# Swapping side chains on a nanobody against an antibiotic biosynthesis monooxygenase

The starting design was a 114-residue nanobody set against a helix, loop and strand of an antibiotic biosynthesis monooxygenase from Chlorobiales, possibly one domain of that protein.

Target: MIIRLVKMSFQPQESTRFLSLYKQVHPKILSFPGCVSVELLHEVHDEHAYTTYSLWQNNDALEAYRQSDFFKATWTEVRKMLRSKTLAISYRKVEI

Starting nanobody: QVQLVESGGGLVQAGGSLRLSCAASGSISNILRVGWYRQAPGKQRELVAAIRSDGSTFYADSVKGRFTLSRDNAKNTVYLQMNSLKPEDTAVYYCNVVIDTNYWGQGTQVTVSS

This is the structural model for those sequences.
């Protein structure tokens, strides 16, 4: 199980546009083979910061999504809306 | 509205087979993905198998070669053929359909005895 976090900080005027885009693309992301779940988180202390929290069954599933034409096209549009560089990190849960 | 009806769960000995069915009804145009999840007690829900509308598939490593997902589009039904069942396959199995969001069945118990 891979946890993928992508933190995005938006220009103030672009936040609503991003939310509209996310609503359209969310089910398509969910439809990718090996996608377990996708949620959008709003940062408590930054009105224009959002994080996608996604679970992928394995790294191959995540990479197949990230290398897709769908991802590349979506990211091209999202990149225009950002005010700063994104932070994207993949994690495995630590079982203690 | 989307309704998913699961069937085919039950008790089976290790090495046995079961076939799960999930019949979909209601507003089911434009299905993007169908699949099966499972959840064992005290464990996270995992994606077991999925087929996307473009025909691409996913199988969890723990079930590859033993489980086969198939569709009957005329009946709006998806099947999970589970062969060579192991006690670790014991879980509640959930049908899942992605359209505009996730839709879930009620779950069906699969119990594999040693």
């Amino acid at each position: 199980m891979i946890i993928r976090l992508v933190k995005m900080s938006f220009q103030p005027q672009e936040s609503t546009r991003f939310l509209s885009l996310y609503k359209q693309v969310h089910p398509k992301i969910l439809s990718f083979p090996g996608c377990v779940s996708v949620e959008l988180l709003h940062e408590v202390h930054d009105e224009h910061a959002y994080t996608t929290y996604s679970l992928w069954q394995n790294n191959d599933a995540l990479e197949a999504y990230r290398q897709s034409d769908f991802f590349k096209a979506t990211w091209t549009e999202v990149r225009k809306m950002l005010r700063s560089k994104t932070l994207a990190i993949s994690y495995r849960k630590v079982e203690i | 509205q989307v309704q998913l009806v699961e069937s085919g769960g039950g008790l089976v000995q290790a090495g046995g087979s079961l076939r799960l069915s999930c019949a979909a009804s209601g507003s089911i145009s434009n299905i993007l993905r169908v699949g099966w999840y499972r959840q064992a007690p005290g464990k996270q829900r995992e994606l077991v198998a999925a087929i996307r509308s473009d025909g691409s598939t996913f199988y969890a490593d723990s079930v590859k070669g033993r489980f086969t997902l198939s569709r009957d589009n005329a009946k709006n039904t998806v099947y999970l053929q589970m062969n060579s069942l192991k006690p670790e396959d014991t879980a509640v199995y959930y049908c899942n359909v992605v359209i505009d969001t996730n839709y879930w069945g009620q779950g069906t118990q699969v119990t594999v005895s040693s």

All structures and binding effects here were computed, and none was measured. Numbering runs sequentially along each chain, without an antibody scheme.

The binder's L32 (CDR1) and V98 (CDR3) leaned on the target helix around P27. Its R33 (CDR1) hydrogen-bonded to the backbone of target L30, F32 and C35. From CDR2, R52 bonded to target S31 and, with F58, covered the loop around target P33. Framework residues Y37, E46 and L47 reached target G34, V36 and Q57.

## V98I, T101R and N102E

Together, these CDR3 swaps improved predicted binding. The larger I98 kept target P27 and L30 and added S31, while E102 settled against target L30, which asparagine had only grazed. R101 stayed peripheral, and binder R52 lost its bond to target S31. Fuller coverage of the helix may explain the gain. All three swaps were carried forward.

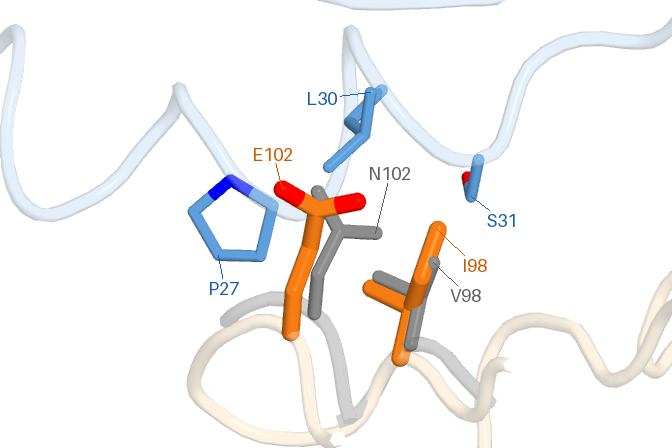
V98I and N102E beside target P27, L30 and S31, with old side chains gray, new ones orange and target residues blue. Here and below, any dashes link polar atoms that lie close in one sampled model; only those that persist from model to model count as bonds in the text.

## S56Y and T57I

This CDR2 pair came out far behind in the prediction. Y56 made fuller contact with target P33, position 57 still had no steady partner, and binder Y37 lost its packing against target V36. Those small changes hardly explain so large a drop.

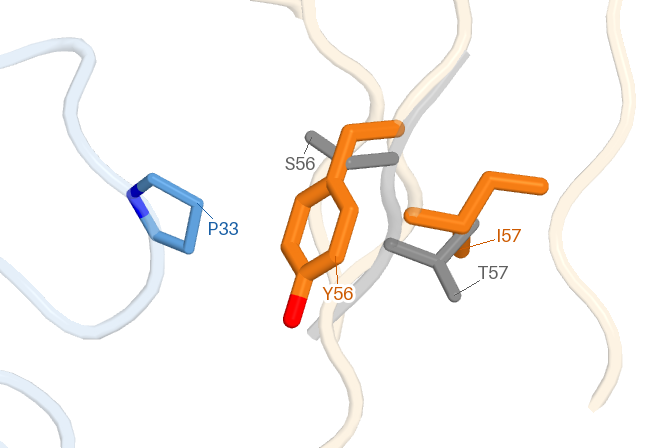
S56Y and T57I near target P33.

## R52Y and I98P

The variant with these swaps was a far better predicted binder, and its pose shifted. Y52 lay along target F32, P33 and G34 and hydrogen-bonded to the C35 backbone. P98 kept target P27 and L30 and gained a backbone hydrogen bond to S31. Binder R33 and L47 now reached target V36, while L32 left target P27 and K28, and Y37 lost its bond to V36.

A flat ring plausibly suits the exposed proline and glycine, and proline may stiffen CDR3, but neither swap was tested alone. This became the best design so far.

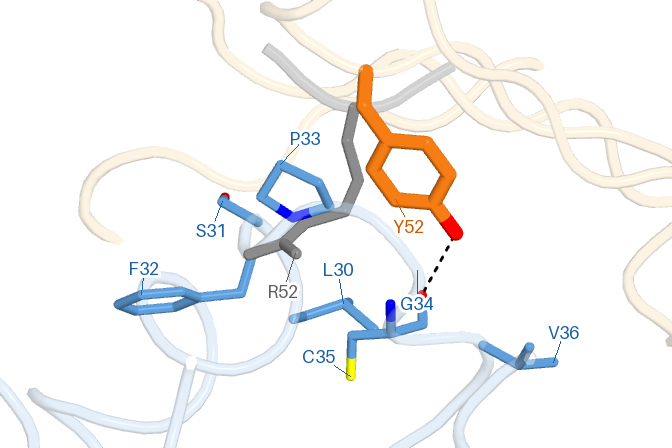
R52Y against target L30 through V36, with the old binder laid onto the new pose.

## Y52L, F58S and D100E

The predicted effect was strongly negative, and no reliable pose emerged. Y52 had covered the target loop and F58 had touched target M1, V36 and Q57, so losing both rings probably removed too much surface. D100 had only brushed target P27.

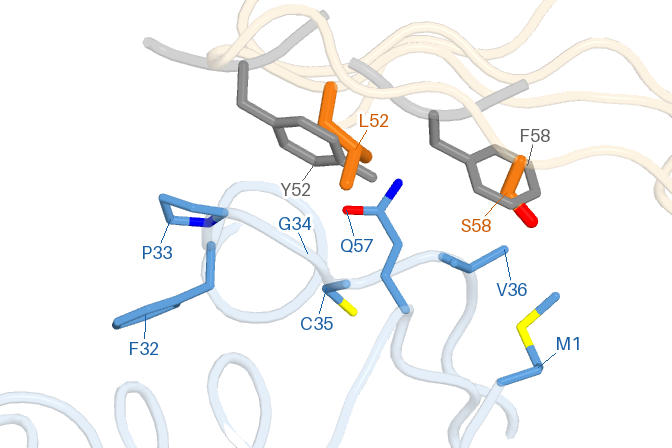
Y52L and F58S with target M1, F32 through V36, and Q57.

## R33Q, Y52I and E102N

Predicted binding was sharply reduced, leaving the placement uncertain. Glutamine lacks the reach and charge of R33, which had bonded to the target backbone at L30, C35 and V36. Isoleucine has no hydroxyl, and the shorter asparagine may not reach target H26, which E102 had hydrogen-bonded.

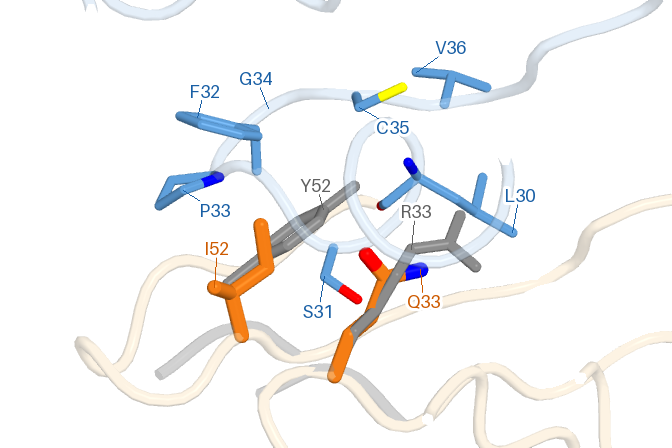
Y52I and R33Q by target L30 through V36, with the variant laid onto the earlier pose.

## Y52R and E102Q

This pair was predicted to be very harmful. R52 bonded extensively to the target backbone but packed only against P33. Q102 kept the bond to target H26 and traded L30 for P27, while binder L32 and R33 lost their packing against target S31. Extra hydrogen bonds apparently could not make up for the lost packing.

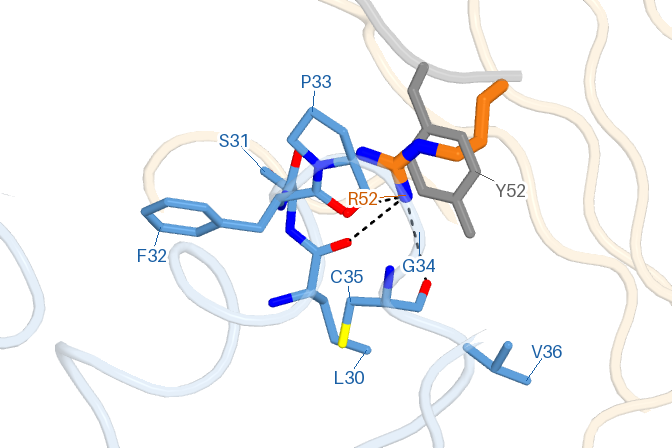
Y52R alongside target L30 through V36.

## R33N, Y52W and I99V

These swaps fell far behind in the prediction, with no dependable pose. Asparagine is probably too short to replace R33 along the target backbone, and tryptophan is bulkier than Y52 and lacks its hydroxyl. I99 had only skimmed target P27.

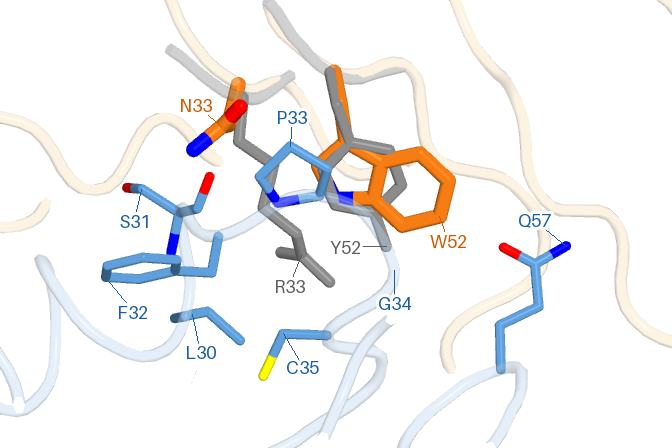
Y52W and R33N near target L30 through C35 and Q57, with the variant laid onto the earlier pose.

## Y52R, P98I and R101A

This combination was a much poorer predicted binder. Restoring R52 and I98 shifted the pose: binder L32 returned to target P27 and K28, while R33 and L47 let go of target V36. A101 had no steady contact. The reversal suggests that the Y52 and P98 pairing had supported the favored pose.

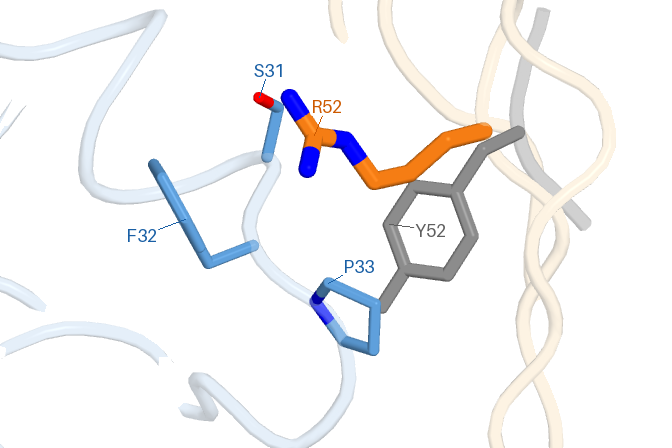
Y52R by target S31, F32 and P33, with the old binder laid onto the new pose.

## L32Q, I99W and D100V

Predicted binding dropped steeply, and the model could not place the binder with confidence. L32 had rested against target S31, while I99 and D100 lay at the fringe of target P27. Such modest contacts leave the cause unclear, though the binder's loop shapes may have changed.

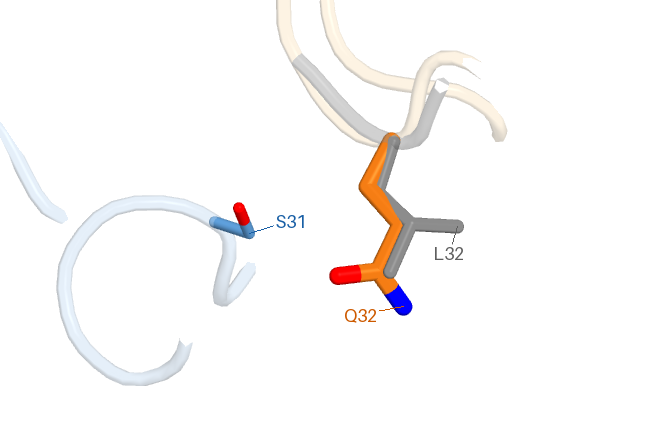
L32Q next to target S31, with the variant laid onto the earlier pose.

## Y52L, F58L and P98V

The effect on predicted binding was heavily negative. L52 held only target P33, L58 held only target Q57, and V98 lacked the backbone bond to target S31. Binder D54 and T57 also lost their contacts with target P33 and Q57, respectively. Renewed contacts from binder L32 and Y37 apparently did not offset the thinner coverage.

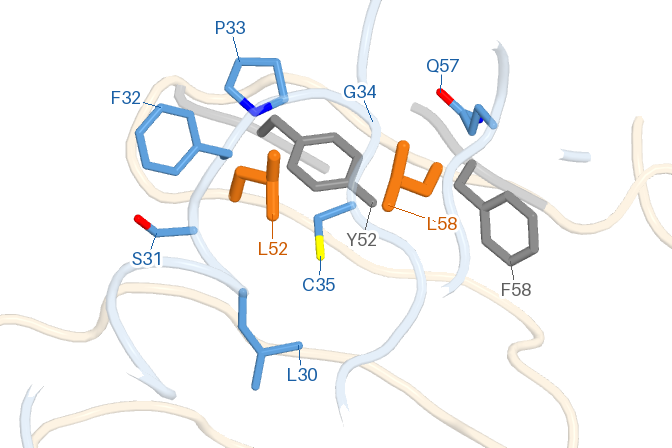
Y52L and F58L with target L30 through C35 and Q57.

## L32F, R33H and P98A

These swaps were predicted to do considerable harm and gave no trustworthy pose. All three binder positions had met target S31. Histidine is unlikely to span the backbone as R33 did, though added bulk at 32 or flexibility at 98 could also have contributed.

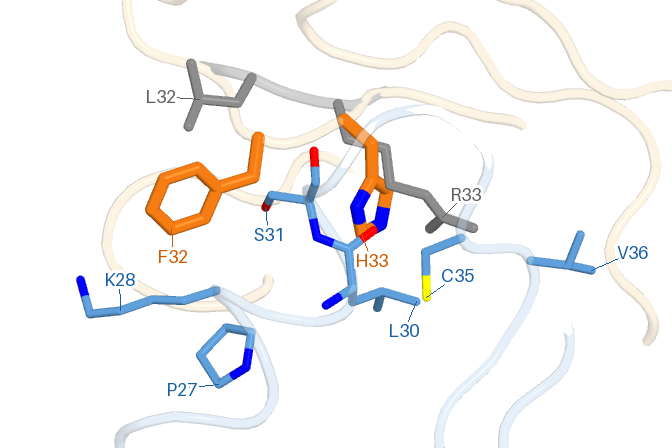
R33H and L32F near target P27, L30, S31, C35 and V36, with the variant laid onto the earlier pose.

## I99E and D100G

Predicted binding was reduced, though less severely. E99 still just brushed target P27, and G100 had no steady contact. Binder R101 took over target H26 from E102, and P98 lost its bond to target S31. These fringe positions may matter by arranging their CDR3 neighbors.

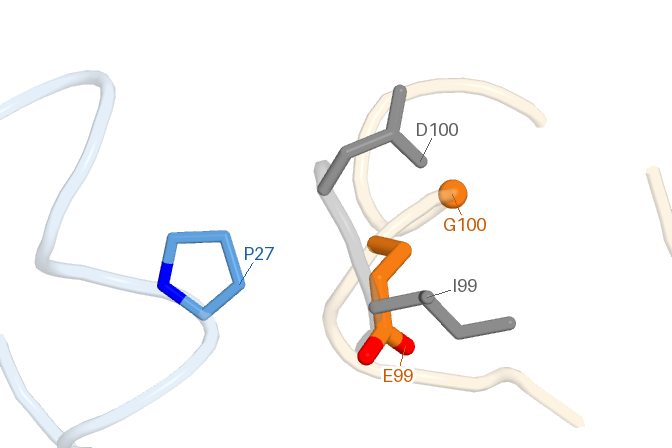
I99E and D100G near target P27.

## T57L, P98E and D100N

This variant finished well behind in the prediction, without a credible pose. Glutamate put a charge where P98 had met the nonpolar target P27 and L30, a likely mismatch. T57 had bonded to target Q57 through its backbone, so any cost of leucine there is harder to read. D100 had been marginal.

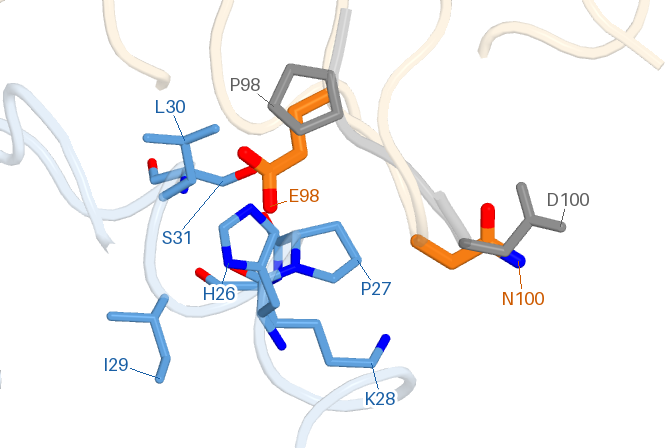
P98E and D100N beside target H26 through S31, with the variant laid onto the earlier pose.

## D54W and D100M

Replacing both aspartates was predicted to be very harmful, and the pose was left unresolved. D54 in CDR2 had sat against target P33, where tryptophan may be too large. D100 had scarcely met the target but could have helped shape CDR3.

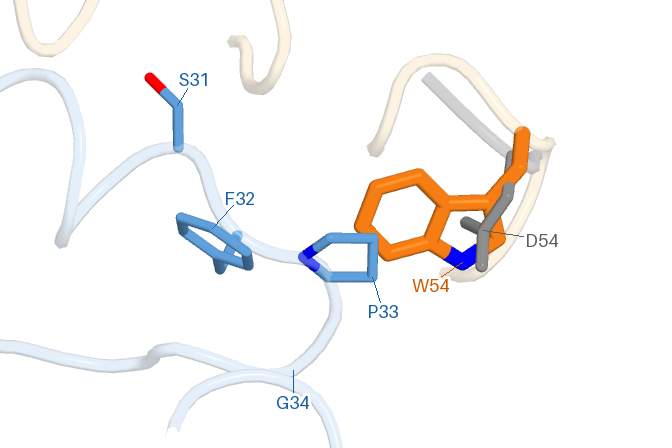
D54W by target S31 through G34, with the variant laid onto the earlier pose.

## L32H and F58W

The result was a far poorer predicted binder. H32 only grazed target S31, and W58 kept target V36 and Q57 but lost M1. Binder R33 and T57 lost their bonds to target L30 and Q57, respectively, and E102 no longer packed against target H26. The new rings seem to have loosened the fit on both sides.

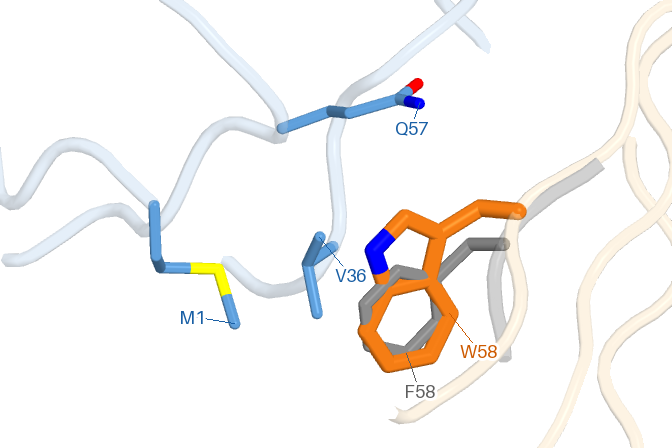
F58W with target M1, V36 and Q57.

## Y52L and R101K

Predicted binding was greatly reduced. L52 moved from target F32, P33 and G34 toward C35, V36 and Q57. Binder S53, D54 and S56 gained hydrogen bonds, but L32 and R33 lost their packing against target S31, and F58 lost target Q57. Since K101 remained positive and peripheral, the missing tyrosine is the likelier cause.

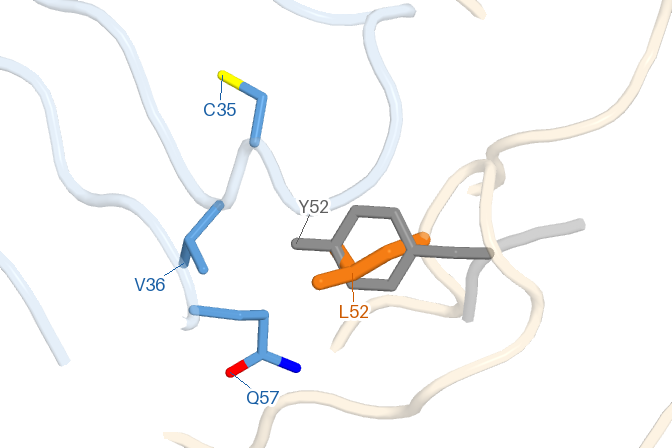
Y52L near target C35, V36 and Q57, with the old binder laid onto the new pose.

## N30D, Y52R and E102Q

The predicted effect was again strongly negative, with no convincing pose. Binder N30 in CDR1 had made no steady contact. The other two swaps, which disturbed packing on the target loop and helix, had already fared badly together, so N30D cannot be judged separately.

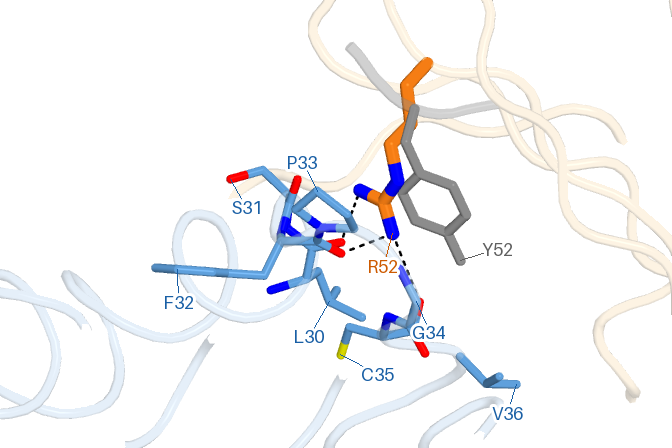
Y52R against target L30 through V36.

## What this target wants from a binder

The best design overall carried R52Y, V98P (by way of isoleucine), T101R and N102E. It was a far better predicted binder than the start, with a confidently modelled interface.

Final nanobody: QVQLVESGGGLVQAGGSLRLSCAASGSISNILRVGWYRQAPGKQRELVAAIYSDGSTFYADSVKGRFTLSRDNAKNTVYLQMNSLKPEDTAVYYCNVPIDREYWGQGTQVTVSS

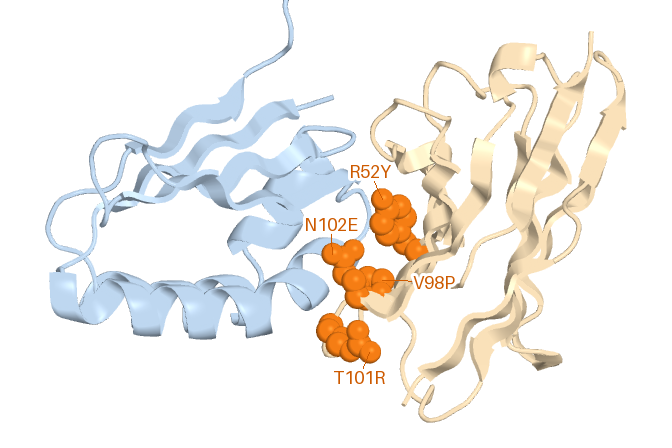
The final complex, with the target pale blue, the binder pale orange and side chains differing from the start as orange spheres.

The predictions favor a binder that covers the target from H26 to V36 while bonding to its exposed backbone. At the center, they favor the long, positive R33 for that backbone and Y52, a flat ring with a hydroxyl, over the target loop from F32 to C35. Along the target helix, they favor compact P98 against P27 and L30, E102 at H26, and L32 at S31. On the other side, F58 and framework L47 supply nonpolar cover for target V36, with small D54 beside target P33.

The predictions argue against shortening binder R33, replacing Y52 with arginine, leucine, isoleucine or tryptophan, resizing F58, putting charge at 98 or adding bulk at 54. Even the lightly engaged binder positions 99 and 100 were not safe to change together. Every variant combined swaps, so these preferences remain inferences, with Y52 the best supported.